User: Which surface of the target does this minibinder cover? The target is Maturase K from Rotaria sp. Silwood2, possibly a single domain of it.

Target: MLTFMSYSPNLRRFKAFLDALHKNLLRHKIILSKLNHLTLNLQDEWILEELEQLLTIYPYLKYLILKLRAKIEKKIMFEPIAWQRLIDNQLPYLIFLRLHLNYIIVYSDTKDYNFQEAFNHAEYWLRRQPNFYVIINKIQRVR

Starting binder: DRFLMAAQFEDAADGHTYLMFIFEDAGGRYVIKIREKPPDEPDIDFDNFNVDDYNFSDYDVIIEDN

Advisor: It covers the edge of the target strand running from Arg12 to Leu18, and a neighbouring hydrophobic patch that includes Leu2, Phe4 and Leu25. The binder's first strand pairs with that edge through backbone hydrogen bonds, while its other strands reach the patch. All structures and outcomes here are computed predictions, not laboratory measurements. Each variant is built on the running best and compared with it.

User: What does Leu4Asp do to affinity for the target?

Advisor: It sharply reduces predicted affinity. Binder Leu4, on the first strand, rests against target His22 and Leu25. Aspartate keeps the backbone hydrogen bond to target Asp19 but touches Leu21 instead, and binder Met5, Met20 and Ile22 lose hydrophobic contacts. A charge probably suits this greasy spot poorly.

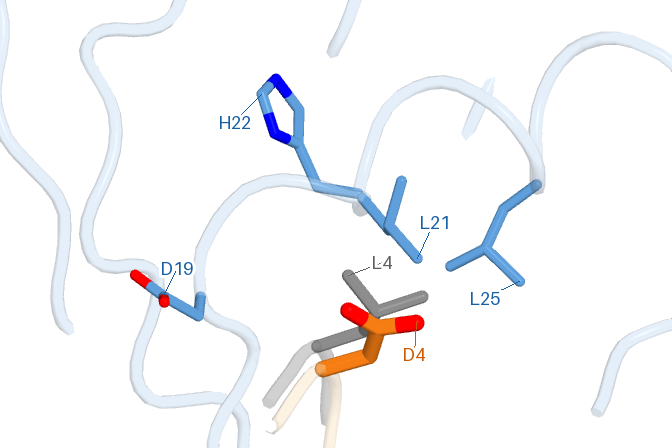
Leu4Asp, with the old side chain gray, the new one orange, and target Asp19, Leu21, His22 and Leu25 blue. Throughout, dashed lines are the polar contacts of just the one model drawn; only those that persist from model to model count as bonds in the text.

User: Explain what Phe3Leu+Tyr30Lys does to binding.

Advisor: It is predicted to impair binding severely. Binder Phe3 lies against target Phe17 and Asp19, whereas leucine reaches only Phe17. On the binder's third strand, Tyr30 covers target Leu2 and Leu25, while lysine merely grazes His22. Losing either ring could be responsible.

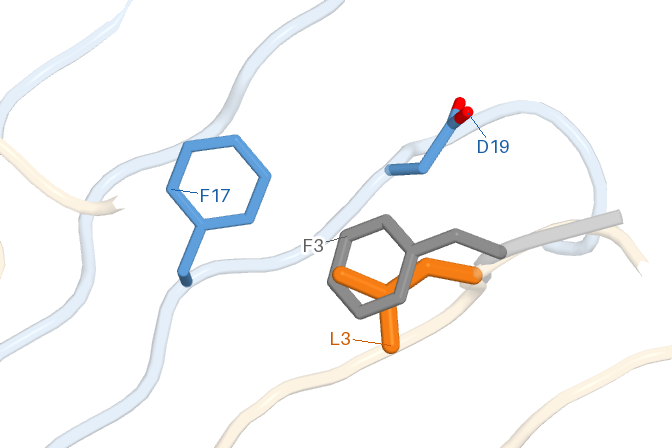
Phe3Leu beside target Phe17 and Asp19.

User: Briefly: Glu24Arg and binding?

Advisor: No appreciable effect is predicted, so the starting design remains the running best. Neither side chain at this second-strand position holds a steady contact with the target, which may be why the charge reversal is tolerated.

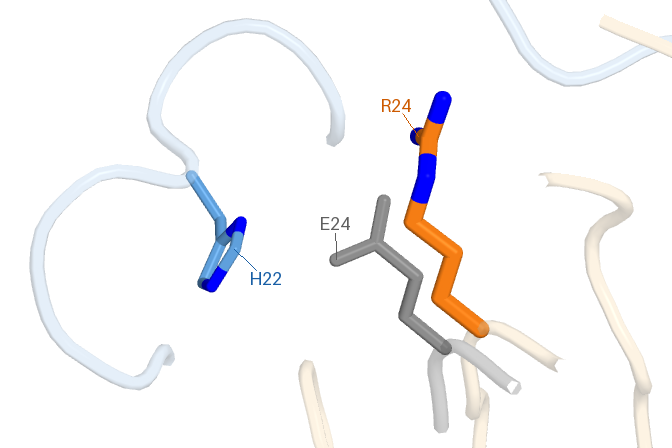
Glu24Arg with target His22.

User: What does Leu4Phe+Glu64Met do to affinity?

Advisor: It greatly reduces expected affinity. Binder Leu4 normally touches target His22 and Leu25, and Glu64, on the binder's fourth strand, hydrogen-bonds to the backbone of target Thr3 and Phe4. The variant cannot be placed reliably on the target, so its contacts are unknown and neither change can be singled out.

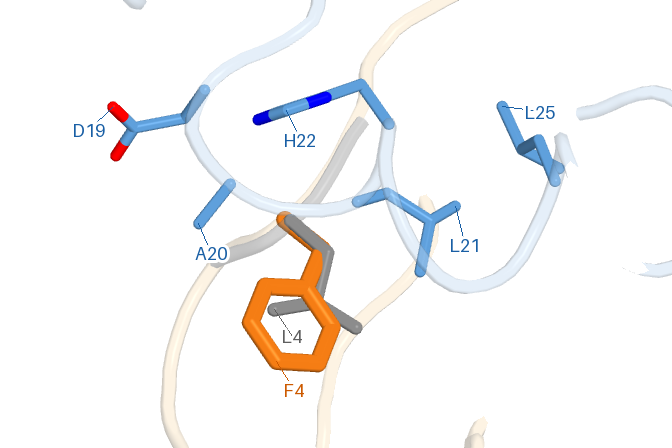
Leu4Phe among target Asp19, Leu21, His22 and Leu25.

User: Explain how Phe3Lys affects binding.

Advisor: It badly impairs modelled binding. The binder ring that lies against target Phe17 and Asp19 becomes a flexible, charged chain, and no trustworthy bound arrangement emerges. Lysine could in principle pair with that aspartate, but aromatic packing seems more valuable here.

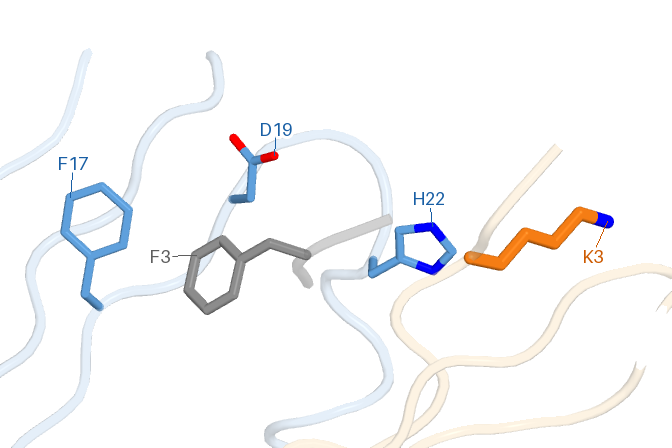
Phe3Lys laid onto the earlier design's pose, with target Phe17, Asp19 and His22.

User: Briefly: Met20Gln+Glu64Asp and binding?

Advisor: The pair is predicted to impair it. Binder Met20, on the second strand, nestles against target Phe4 and Met5; glutamine swaps that packing for a hydrogen bond to the Phe4 backbone. Binder Asp64, shorter than glutamate, loses the bonds to target Thr3 and Phe4. A new hydrogen bond from binder Asp11 to target Ser8 apparently fails to compensate.

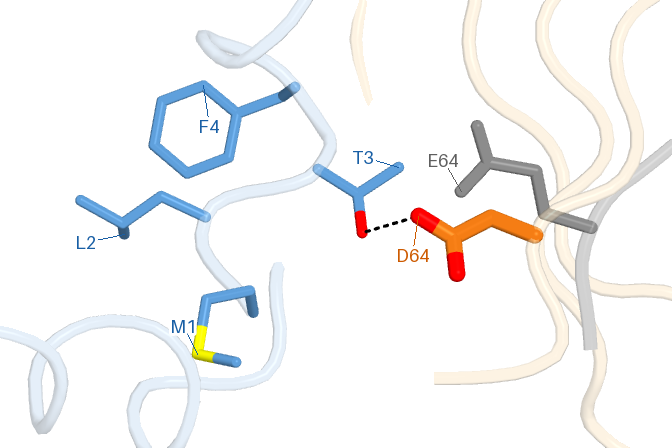
Glu64Asp near target Met1, Leu2, Thr3 and Phe4.

User: What does Glu64Lys do to affinity?

Advisor: It leaves predicted affinity about the same and is not kept. Lysine gives up the bonds to the backbone of target Thr3 and Phe4 and only brushes Thr3, while binder Ile22 and Tyr30 slip off target Leu2. Those bonds therefore look dispensable, which hints that Met20Gln is the costlier half of the previous variant.

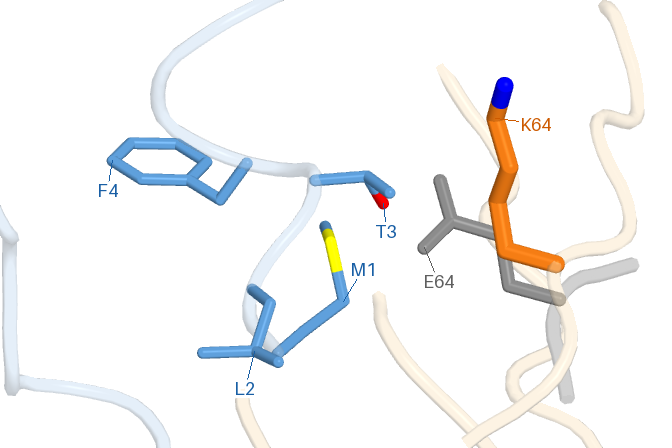
Glu64Lys near target Met1, Leu2, Thr3 and Phe4.

User: Explain what Ala12Asn+Ile32Met does to binding.

Advisor: It impairs computed binding. In the binder loop after the first strand, Asn12 keeps alanine's backbone bond and packing with target Asn10 and also touches Arg12. On the binder's third strand, Met32 settles against target Phe4, which isoleucine hardly reaches. However, binder Met20 loses target Met5, and binder Glu64 loses its bond to target Phe4. These mixed shifts do not clearly explain the decline.

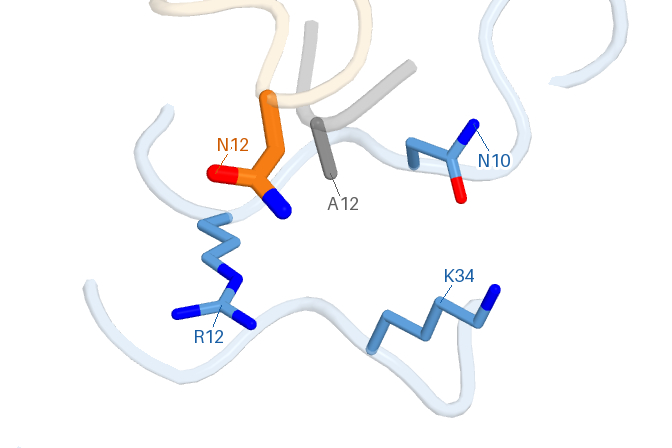
Ala12Asn with target Asn10, Arg12 and Lys34.

User: Briefly: Phe49Tyr and binding?

Advisor: It is expected to weaken it. Either ring in this binder loop sits against target Phe17, but with tyrosine, binder Phe46 loses its backbone hydrogen bond to target Asn41, and binder Met20 leaves target Met5. The added hydroxyl may nudge the loop out of position.

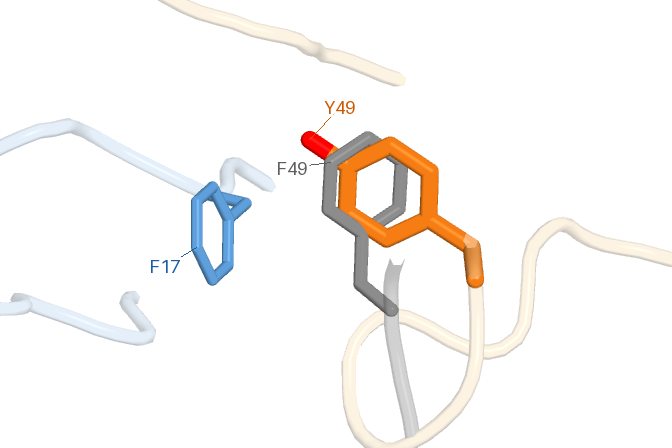
Phe49Tyr beside target Phe17.

User: What does Ala12Lys do to affinity for the target?

Advisor: It lowers predicted affinity steeply. Binder Ala12 fits against target Asn10 and bonds to its backbone, whereas the lysine variant has no dependable placement. A long, positive side chain may be unwelcome near target Arg12 and Lys34.

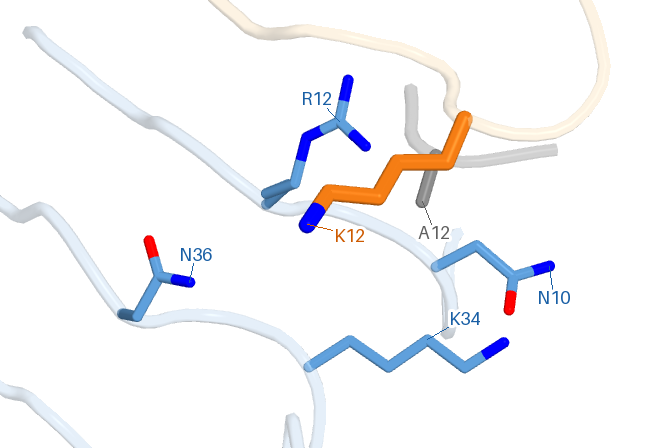
Ala12Lys laid onto the earlier design's pose, with target Asn10, Arg12, Lys34 and Asn36.

User: Explain the effect of Pro42Glu+Asn55Asp on binding.

Advisor: It strongly impairs modelled binding. Neither binder loop position has a stable target contact before or after. Elsewhere, binder Tyr30 gains target Met1, but binder Met5, Met20 and Ile22 lose hydrophobic contacts. The effect is presumably indirect: removing a rigid proline or adding negative charge to an already acidic region could reshape the loops.

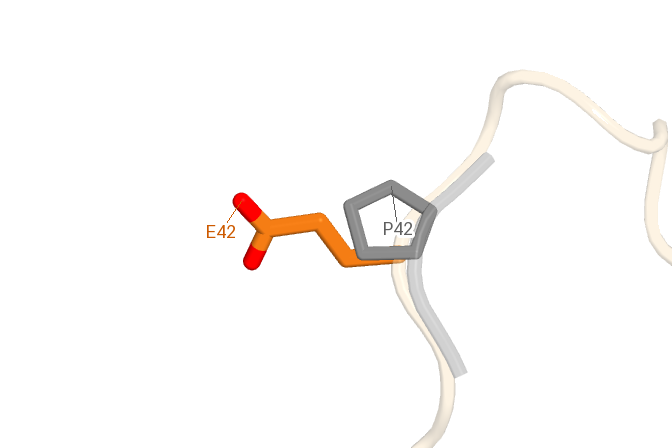
Pro42Glu, with no target residue close enough to be drawn.

User: Briefly: Glu24Met and binding?

Advisor: It is predicted to improve it, and this variant becomes the running best. Like glutamate, methionine makes no lasting contact with the target, so the contacts do not explain the gain. Since arginine here makes little difference, an uncharged, hydrophobic side chain may simply suit the binder's second strand better.

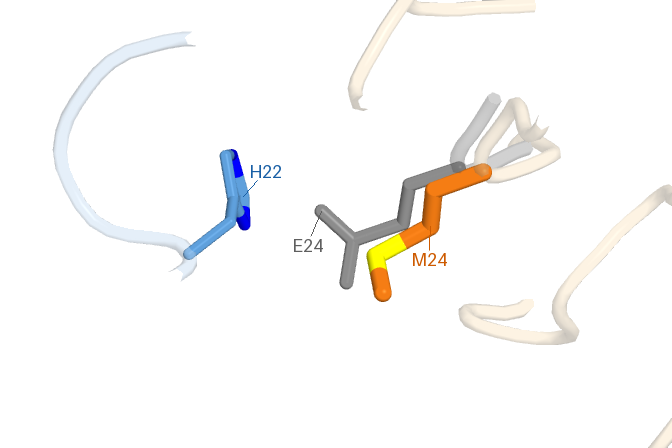
Glu24Met with target His22.

User: With Glu24Met carried forward, what does Phe9Tyr do to affinity?

Advisor: It leaves computed affinity essentially alone, so phenylalanine stays. Both rings on the binder's first strand press against target Leu11 and Phe14. The hydroxyl seems to find room without adding anything useful.

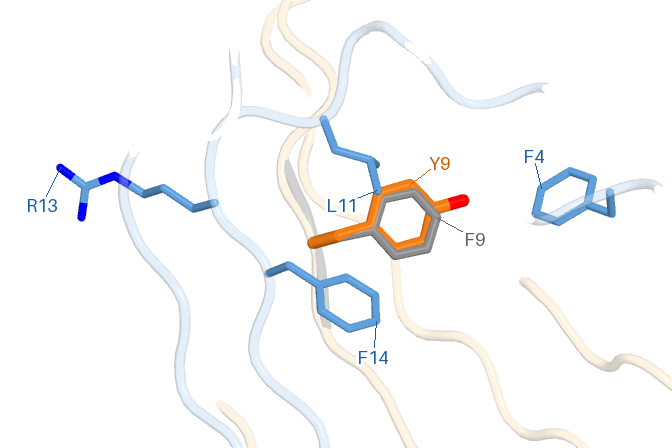
Phe9Tyr among target Phe4, Leu11, Arg13 and Phe14.

User: Explain what Phe3Leu+Ile62Val does to binding.

Advisor: It is predicted to impair binding heavily. Binder Leu3 loses phenylalanine's contact with target Phe17 and scarcely meets Asp19, while binder Leu4 and Met5 come away from target Leu25. Val62, on the binder's fourth strand, newly touches target Thr3, and binder Arg2 gains a salt bridge to target Asp19. Phe3Leu is not isolated here, but every variant lacking that ring fares much worse, making it the likelier cause.

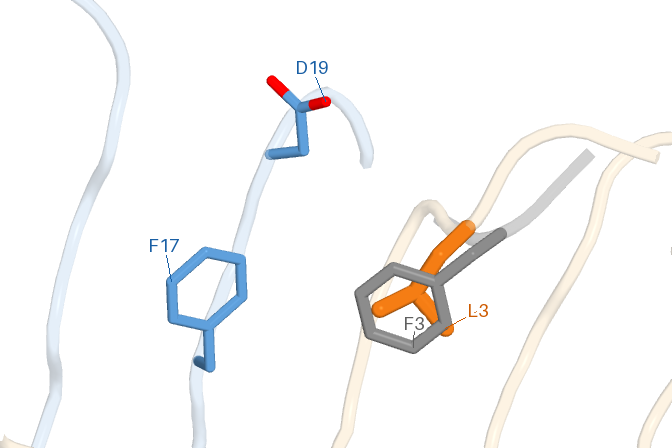
Phe3Leu beside target Phe17 and Asp19.

User: Briefly: Leu4Val+Ile34Gln and binding?

Advisor: The pair improves predicted binding and joins Glu24Met in the running best. Binder Val4 keeps the backbone bond to target Asp19 and the contact with His22, but no longer reaches Leu25. On the binder's third strand, Gln34 gives up isoleucine's contact with target Phe4 and just skims Tyr7. Binder Met5 and Ile22 now meet target Phe4 instead. Valine's preference for strands may help, as may this repacking, but neither change can take the credit alone.

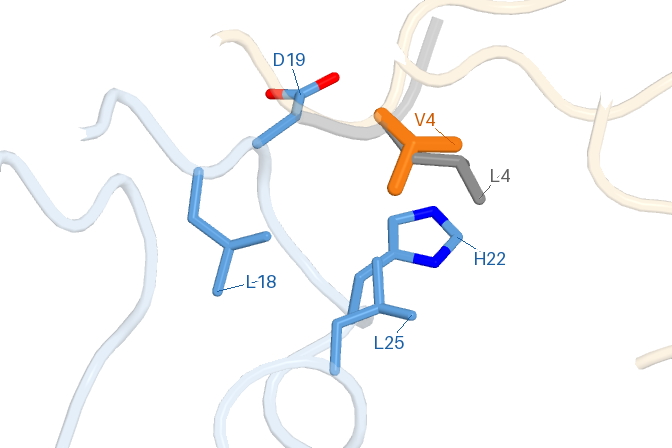
Leu4Val among target Leu18, Asp19, His22 and Leu25.

User: What does Phe9Tyr+Asp14Thr do to affinity?

Advisor: Expected affinity hardly moves, and the running best stands. Binder Tyr9 keeps target Leu11 and Phe14 and trades Tyr7 for Phe4, which binder Met5 and Ile22 in turn release. Binder loop position 14 has no steady target contact with either side chain. The packing seems to be redistributed without net benefit.

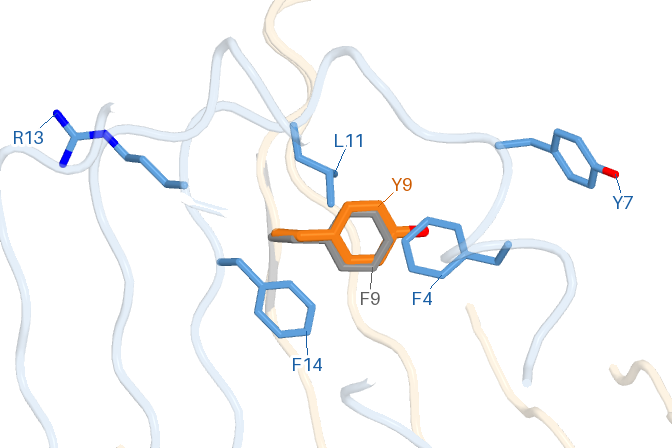
Phe9Tyr among target Phe4, Tyr7, Leu11, Arg13 and Phe14.

User: Explain what Val4Phe does to binding.

Advisor: It greatly impairs modelled binding. Binder Phe4 keeps valine's backbone bond to target Asp19 and its contact with His22, and also reaches Leu25, so the contacts do not account for the drop. The other variant with phenylalanine here also does very poorly, suggesting that a bulky ring strains the fit.

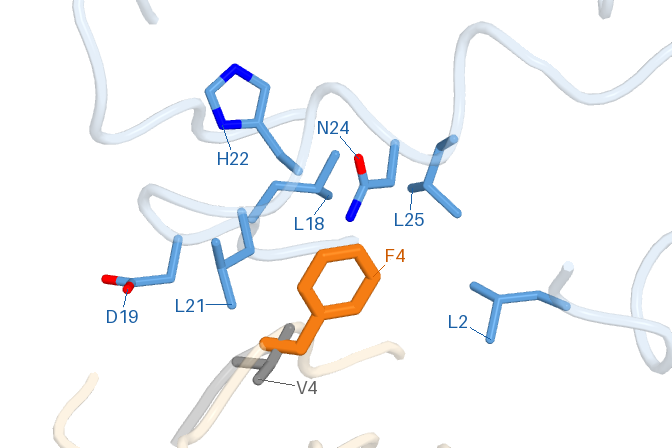
Val4Phe among target Leu18, Asp19, Leu21, His22 and Leu25.

User: Which design is best overall?

Advisor: The one carrying Leu4Val+Glu24Met+Ile34Gln. It is predicted to bind better than the starting design, and its interface is modelled with confidence.

Final binder: DRFVMAAQFEDAADGHTYLMFIFMDAGGRYVIKQREKPPDEPDIDFDNFNVDDYNFSDYDVIIEDN

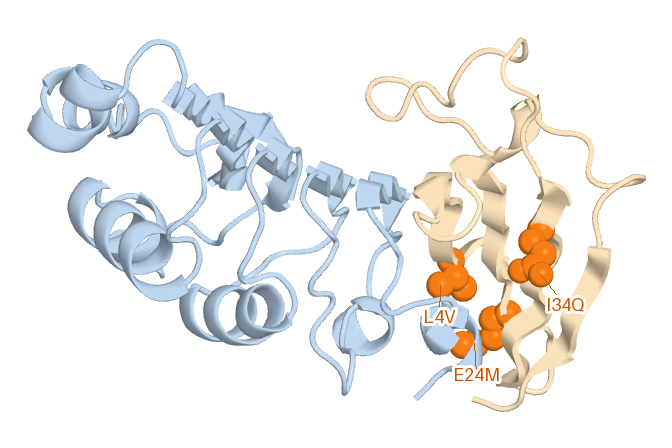
The whole final complex, with the target pale blue, the binder pale orange, and side chains that differ from the start as orange spheres.

User: What does this target want from a binder?

Advisor: The predictions favor a binder strand whose backbone, at positions 4, 6, 8 and 10, pairs with the target from Asp19 back to Arg12, with binder Glu10 forming salt bridges to target Arg12 and Arg13. On one face, binder Phe3, Phe46 and Phe49 gather around target Phe17. On the other, binder Met5, Ala7, Phe9, Met20 and Ile22 cover the hydrophobic surface around target Phe4 and Phe14, and binder Tyr30 covers target Leu2 and Leu25.

Within the binder, they favor phenylalanine at 3 and 49, a modest aliphatic side chain at 4, alanine at 12 and methionine at 24. Valine at 4 and glutamine at 34 are supported only as a pair. Position 9 accepts phenylalanine or tyrosine, and position 64 tolerates lysine.

They disfavor aspartate or phenylalanine at 4, lysine at 3 or 12, and tyrosine at 49. Paired changes also suggest caution with polar replacements at 20 and 30, and with acidic ones at 42 and 55, even though those loop positions make no steady contact with the target.